The target is a type II toxin-antitoxin system VapC family toxin from Burkholderiales.

Target sequence: MCSTPTSCRNSGTAKPNPSAAVREWAASVPQSSFFLSAITVLELETGILRLERREPPQGGALRRWFDGLRDAFDGRILPFDDRAAMLCAPMHVPDPKDYRDAMIAATAIAHRFTLVTRNVRDFEQTAVKLFDPWTGGR

Starting binder: MSEEQRRLYEELRRLLSQLSKETLEEFAERLFSGIIPPQPPSEYAKNKGKNAEDNEIAVFMIAILDALDQ

In silico complex, binder last:
């Protein structure tokens, strides 16, 4: 499976079964420790709205799934506020970074939380704590 | 997994089965990259079983991971 945003279609190269590590991680985390970025909510909602226009049955199914997820995260969706913005801005200077990835990282830094990502290298130059659950953090 | 979590899992899998693989992959990638836990995940390994059974978010995550593997 190609899981990176760089869109490796049909790579065919099987990674080790990293799904076991991420499943064990997801099963071990208490619900009170699952926090989600509001930027991610924005991105997912935007995608769902687009899907609802172009492919209504798929859009409806994903909408119902996402509504349930958002309810489960209630109270644990972290805002992008002025402190996060001040932490975010330096990530774009001198060299631009993916705007939304930087905003998610800055949200994590503002709360001294950990960013979950498979793309650890994208954030190594930031102050954010990083964890890749597919590798078990190694 | 409790009876309620199993019913939730089955409903979540049914919803995800309606998505194209590409849509599922894009949604999952964005979701996982937006999770911001307070502690390094190694601290959570000690909360086995109990938290998983009461954790709806874990059911959502497992359901999407299982869907990706099919």
């Amino acid at each position: 499976m190609c899981s990176t945003p760089t869109s490796c279609r049909n790579s065919g190269t099987a990674k080790p079964n990293p799904s076991a590590a991420v499943r064990e991680w997801a099963a071990s985390v208490p619900q009170s420790s699952f926090f989600l970025s509001a930027i991610t909510v924005l991105e997912l909602e935007t995608g769902i709205l687009r899907l609802e226009r172009r492919e209504p049955p798929q859009g409806g199914a994903l909408r119902r799934w996402f509504d349930g997820l958002r309810d489960a995260f209630d109270g644990r969706i972290l805002p992008f506020d002025d402190r996060a913005a001040m932490l975010c801005a330096p990530m774009h200077v001198p060299d631009p970074k993916d705007y939304r990835d930087a905003m998610i990282a800055a949200t994590a830094i503002a709360h001294r939380f950990t960013l979950v990502t498979r793309n650890v290298r994208d954030f190594e130059q930031t102050a954010v704590k990083l964890f890749d659950p597919w590798t078990g953090g190694r | 997994m409790s009876e309620e979590q199993r019913r939730l899992y089955e409903e979540l899998r049914r919803l995800l089965s309606q998505l194209s693989k590409e849509t599922l992959e894009e949604f999952a990638e964005r979701l996982f990259s937006g999770i911001i836990p307070p502690q390094p995940p190694s601290e959570y390994a000690k909360n086995k079983g109990k938290n998983a059974e009461d954790n709806e978010i874990a059911v959502f995550m497992i359901a999407i991971l299982d869907a990706l593997d099919q």

Every structure and outcome below comes from computational prediction, not measurement.

## Variant 1: Y44K

The binder's Y44, in helix 3, lies against target V29, P30 and S33. With Y44K in place, the binder is predicted to fall far short of the starting sequence, which remains the working design. K44 finds no lasting contact and the pose shifts. A flexible, charged side chain probably cannot cover this largely nonpolar patch as a ring does.

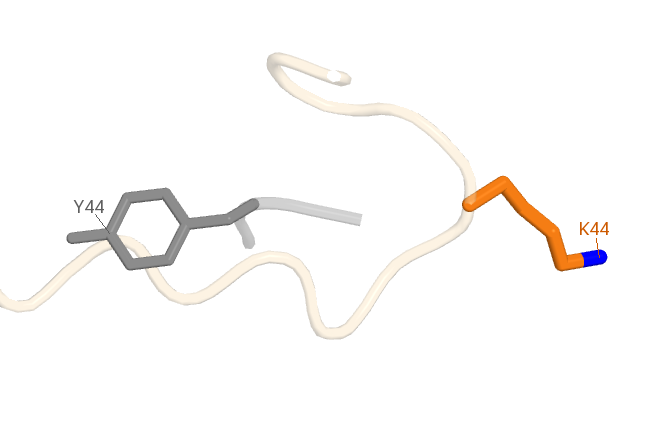
Y44K with the old binder overlaid on the new pose, old side chain gray and new orange; target residues, blue in the close-ups, are too distant to be drawn here. Here and below, any dashes link polar atoms that lie close in one sampled model; the discussion ignores those that don't recur across predictions.

## Variant 2: L19S + E29T + I36F

Binder loop residue L19 touches target Q58 and L62, and E29 in helix 2 grazes N119. The strand residue I36 fills a target pocket lined by S37, T107, A108 and F113. Predicted binding is greatly diminished, and the edits are dropped. No reliable pose emerges. Phenylalanine may crowd the pocket, or serine may give up useful packing, but the causes cannot be separated.

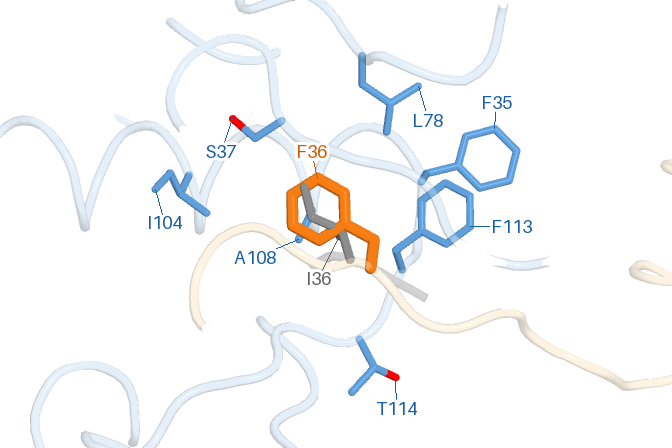
I36F with target F35, S37, A108 and F113.

## Variant 3: L15W + P41I + N55Y

The binder's L15, in helix 1, rests on target A61, R64 and W65, and P41 in helix 3 on W25 and F131. Loop residue N55 hydrogen-bonds to the target's V29 backbone. The predicted binding outlook is strongly negative, so the working design stands. The model cannot place this binder with confidence. All three edits enlarge side chains already in contact, making crowding plausible.

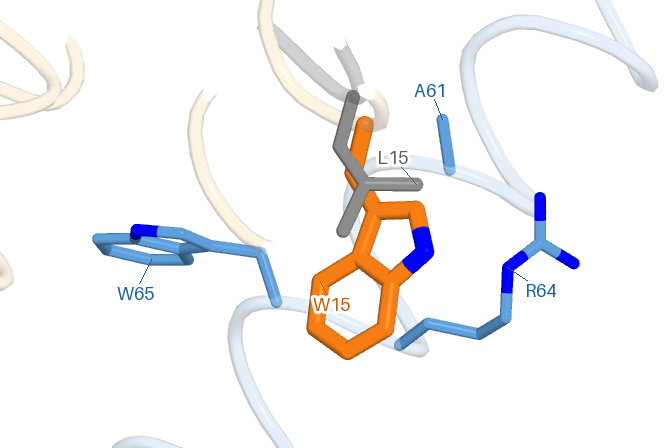
L15W with target A61, R64 and W65.

## Variant 4: I35M

The binder's I35 touches target W25 and V116 and pairs its backbone with V116. In the presence of I35M, binding appears enhanced in the prediction, and this becomes the working design.

The pose shifts and the strand slips by one residue. M35 pairs with the target's F35 backbone and enters the pocket I36 had occupied, touching L36, S37, L78, T107, A108, F113 and L115. Binder I36 moves over to target F34, T114 and V116. Methionine's long, flexible chain may fill the pocket better, though the wider rearrangement could also contribute.

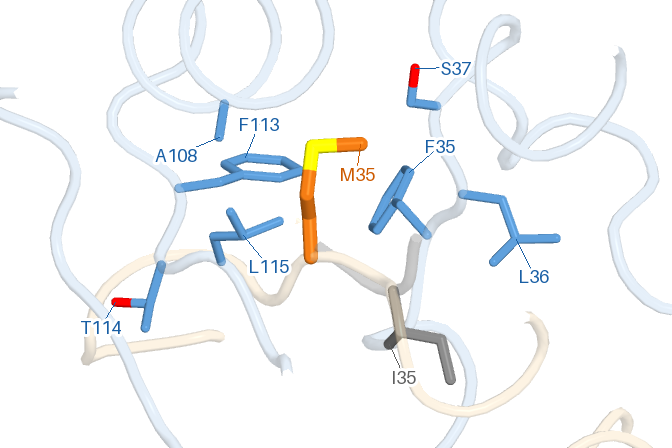
I35M with target F35, L36, S37, A108, F113 and L115.

## Variant 5: D54Q

The binder's D54, in the loop before helix 4, only brushes target Q31. With D54Q in place, the binder is predicted to underperform the working design, and the edit is discarded. Q54 makes no persistent contact, and binder F27 loses target W65. The contacts do not readily explain the cost; aspartate may help shape the loop.

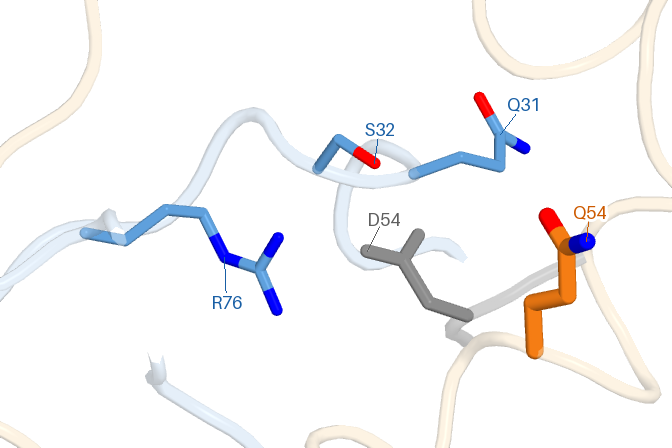
D54Q with target Q31, S32 and R76.

## Variant 6: E53W + D54K + M61Q

Binder loop residue E53 has no stable contact and D54 skims target Q31, while M61 in helix 4 packs against W25, A26 and F34. Predicted binding is sharply diminished, and none of the edits is kept. W53 finds no partner, K54 rests on target Q31, and Q61 scarcely reaches methionine's former partners. A polar amide facing that hydrophobic patch is a likely cause, although position 54 was also sensitive alone.

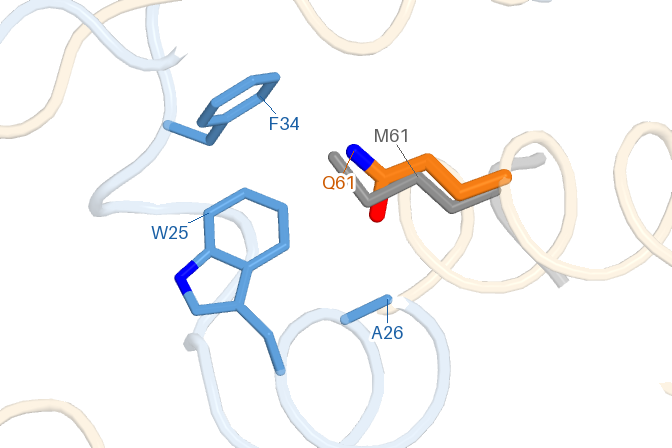
M61Q with target W25, A26 and F34.

## Variant 7: A52K + E56T + I64Y

The binder's A52 sits in a loop without a regular partner. In helix 4, E56 grazes target A72 and I64 grazes W65. The predicted outlook is neutral, leaving the working design unchanged. T56 touches target A72 and makes a backbone hydrogen bond to Q31, Y64 packs on W65, and K52 stays free. Binder L15 and F27 lose target W65, so gains and losses may cancel.

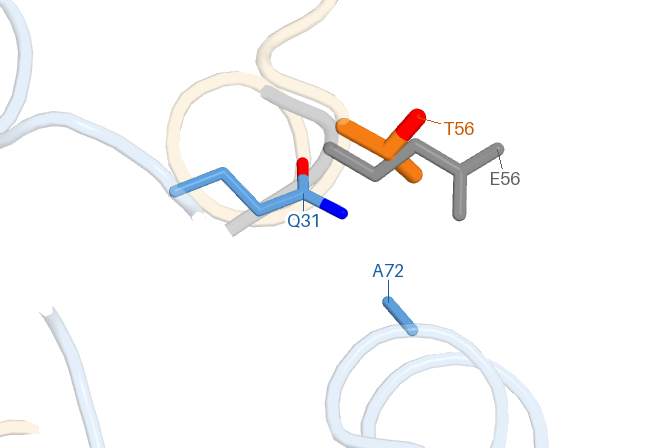
E56T with target Q31 and A72.

## Variant 8: L15D + L31M + L65K

Three binder leucines change: L15 on target A61, R64 and W65; L31, in helix 2, on L69 and F73; and L65, in helix 4, on V22 and R23. With these edits, modelled binding appears much weaker, and they are rejected. D15 retains only target A61, M31 moves to L44, and K65 moves to P18. Charges at two hydrophobic contacts probably hurt, though no edit is isolated.

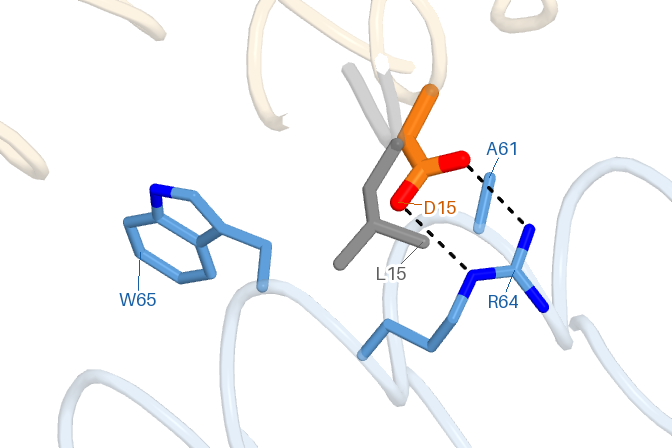
L15D with target A61, R64 and W65.

## Variant 9: E29L + P37A + F60L

The binder's E29 now hydrogen-bonds to target N119, strand residue P37 touches S33, F35 and F113, and F60 in helix 4 covers W65, G68, L69 and A72. With all three edits, the binder is predicted to match the working design, which is retained. L29 loses the hydrogen bond, while L60 keeps most of the ring's contacts. A37 pairs with the target's T114 backbone, possibly helped by the amide hydrogen that proline lacks.

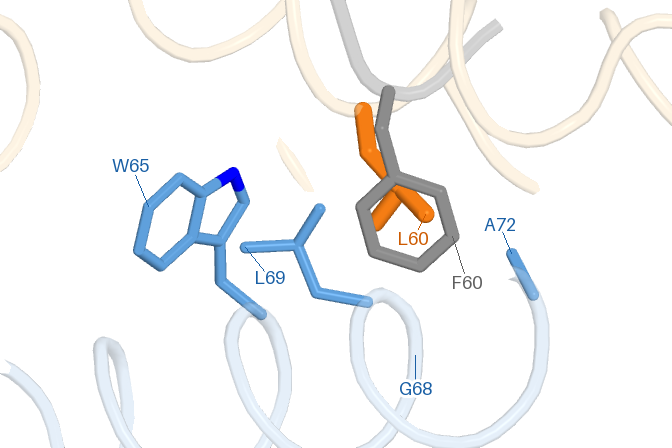
F60L with target W65, G68, L69 and A72.

## Variant 10: I36T

In the slipped strand, binder I36 packs against target F34, T114 and V116 and pairs with the T114 backbone. Predicted binding is diminished by I36T, so isoleucine stays. T36 keeps the backbone bond but loses the packing. Both residues are β-branched and suit strands, which suggests that the missing ingredient is hydrophobic bulk.

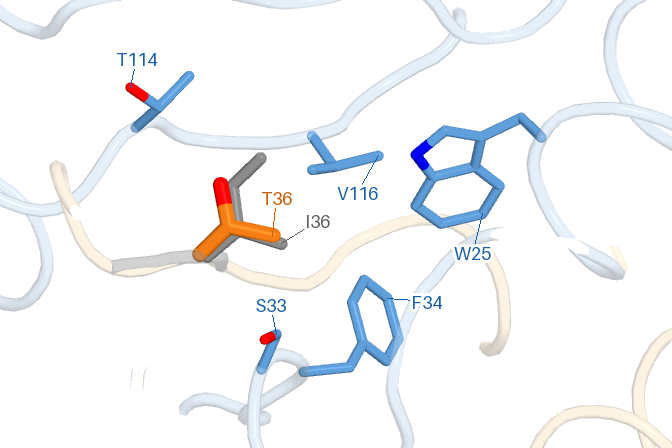
I36T with target F34, T114 and V116.

## Variant 11: L19V + P37V + N51E

The binder's L19 touches target Q58 and L62, P37 touches S33, F35 and F113, and loop residue N51 has no steady partner. The predicted outlook is positive, and all three edits enter the working design.

V19 keeps leucine's partners, and E51 just reaches target A27. The pose shifts and the strand regains its original alignment: binder I36 returns to the pocket, while V37 packs against target F34, T114 and V116 and pairs with the T114 backbone. Valine offers both a backbone amide hydrogen and a strand-favoring hydrophobic side chain, making it a plausible contributor, but it is not tested alone.

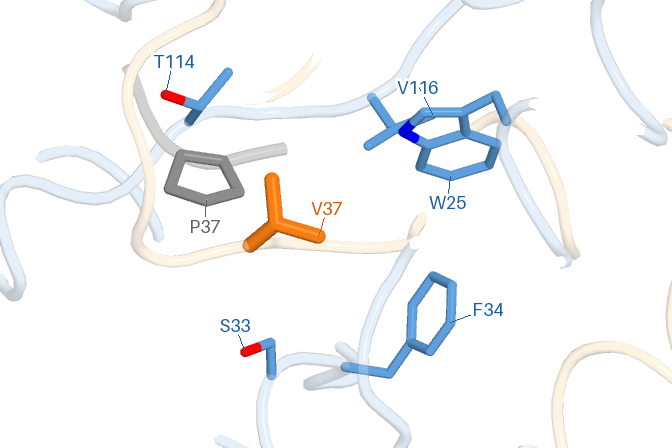
P37V with target F34, T114 and V116, the old binder overlaid on the new pose.

## Variant 12: F60Y

The binder's F60 lies on target W65, G68 and L69. In the presence of F60Y, predicted binding appears unaffected, and phenylalanine stays. Y60 makes the same contacts, with no new partner for its hydroxyl. Since leucine also fitted in variant 9, nonpolar coverage seems to matter more than a particular ring.

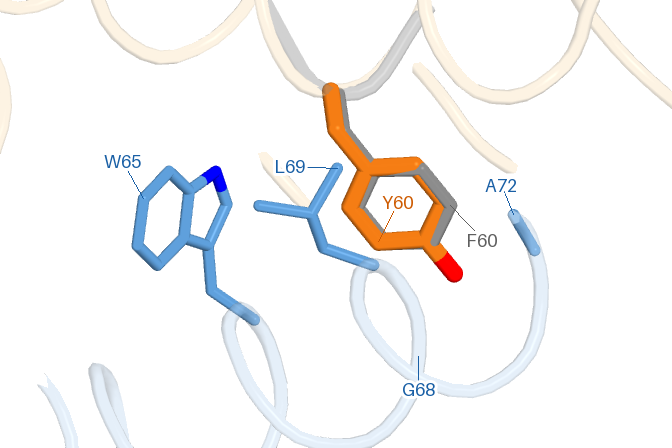
F60Y with target W65, G68, L69 and A72.

## Variant 13: E29D + M35L + D54N

Binder E29 and D54 lightly touch target N119 and Q31, respectively. M35, now out of the pocket, packs against target W25, F34 and V116. With these edits, the binder is expected to perform about as well as the working design, which stands. D29 loses its faint contact and N54 keeps its own. L35 exchanges target W25 and F34 for F73 while holding V116, apparently an even trade.

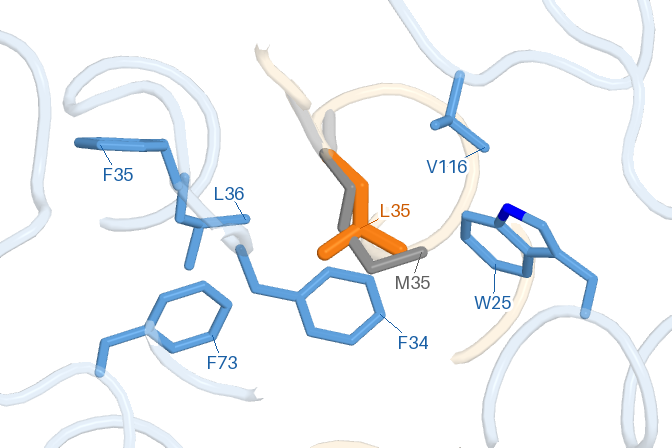
M35L, from the three-edit variant, with target W25, F34, F73 and V116.

## Variant 14: M35L

Here M35L is examined alone, replacing the binder methionine that touches target W25, F34 and V116. Predicted binding is essentially unaffected, and M35 is kept. Leucine again touches target F73 and V116 and preserves the backbone pairing. In this strand alignment, either hydrophobic side chain seems adequate.

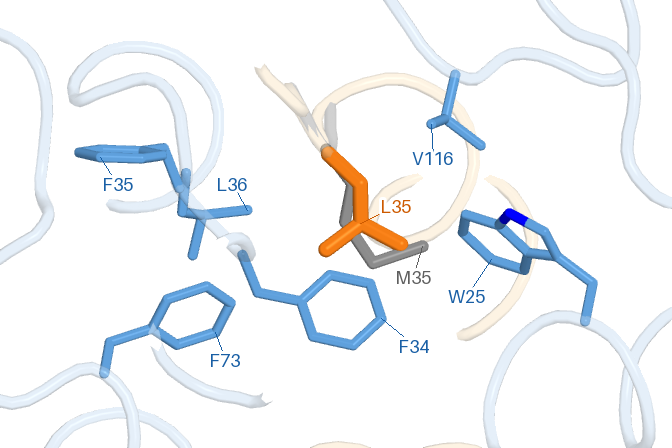
M35L alone with target W25, F34, F73 and V116.

## Variant 15: F27H + I57L + I64L

The binder's F27, in helix 2, touches target L44, G47, I48 and L62. In helix 4, I57 contacts target Q31, F34, A72 and F73, and I64 contacts W65. The predicted outlook is neutral, so the edits are not adopted. H27 loses target I48 but hydrogen-bonds to the L44 backbone, which may compensate. Both leucines preserve the isoleucines' contacts, and L57 adds target L69.

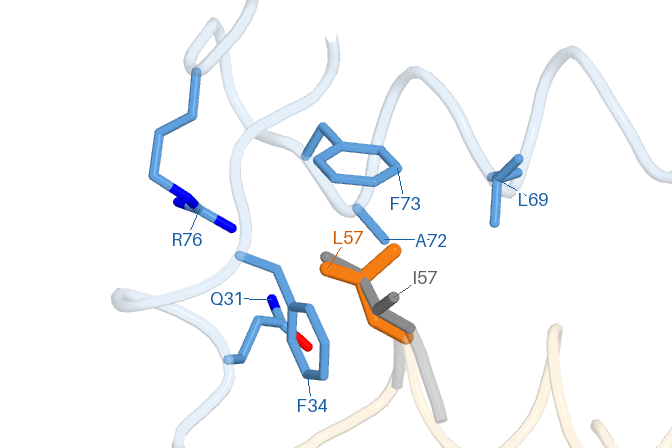
I57L with target Q31, F34, L69, A72 and F73.

## Variant 16: S33N

The binder's S33, in helix 2, sits loosely beside target R100, I104, L115, V116, T117 and N119. With S33N present, modelled binding appears unchanged, and serine remains. N33 hydrogen-bonds to target T117, N119 and the R118 backbone. These bonds may only repay the cost of stripping water from the polar groups.

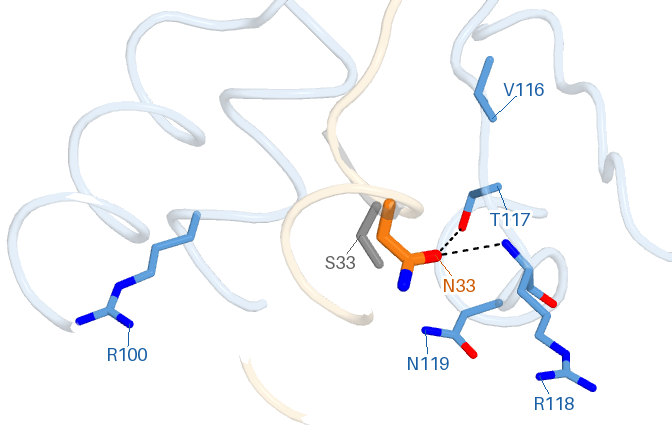
S33N with target T117, R118 and N119.

## Variant 17: E56P

The binder's E56, at the start of helix 4, makes a backbone hydrogen bond to target Q31. With E56P in place, the binder is predicted to match the working design, which is kept. P56 packs against Q31 instead. Proline is often tolerated in a helix's first turn, which may explain the lack of a penalty.

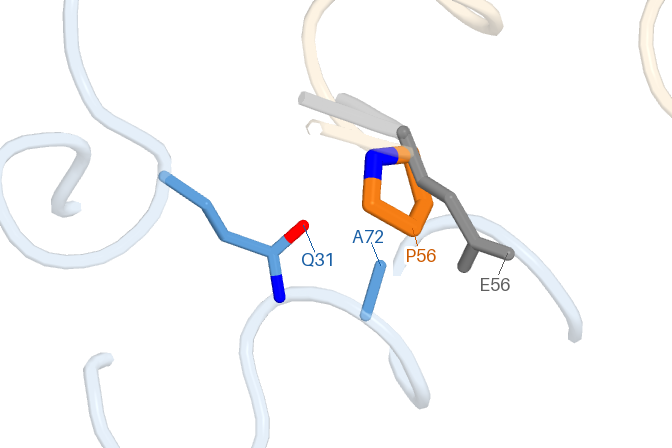
E56P with target Q31 and A72.

## What the predictions favor

The best design overall is variant 11, carrying L19V + I35M + P37V + N51E. It is predicted to bind better than the starting design, with a confidently modelled interface.

Final binder: MSEEQRRLYEELRRLLSQVSKETLEEFAERLFSGMIVPQPPSEYAKNKGKEAEDNEIAVFMIAILDALDQ

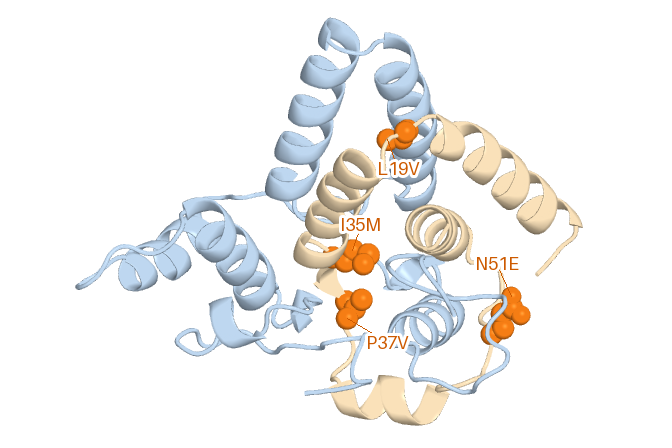
The final complex, with the target pale blue, the binder pale orange and the side chains that differ from the start as orange spheres.

The predictions favor a hydrophobic binder strand that pairs with the target's backbone at F35, T114 and V116. Methionine or leucine suits position 35, isoleucine at 36 fills the pocket by target T107, A108 and F113, and valine at 37 covers target F34, T114 and V116. Edits here can shift the strand's alignment, changing what each position faces.

Around the strand, the modelled interface relies on nonpolar side chains. Binder L12, L15, L16, L31, F60 and I64 line the target helix bearing W65, while I57 and M61 meet target F34, and L65 meets V22. An aromatic Y44 covers target W25, V29 and F131. Salt bridges join binder R30 to target E43, and binder D66 and D69 to target R23, though no variant tests them.

The single edits argue against lysine at binder position 44, threonine at 36 and glutamine at 54. Combined edits suggest, less firmly, avoiding charged or polar replacements at 15, 61 and 65, and bulkier residues at already packed sites. Positions 29, 33, 56, 60 and 64 tolerate some change, but extra contacts there bring no predicted gain.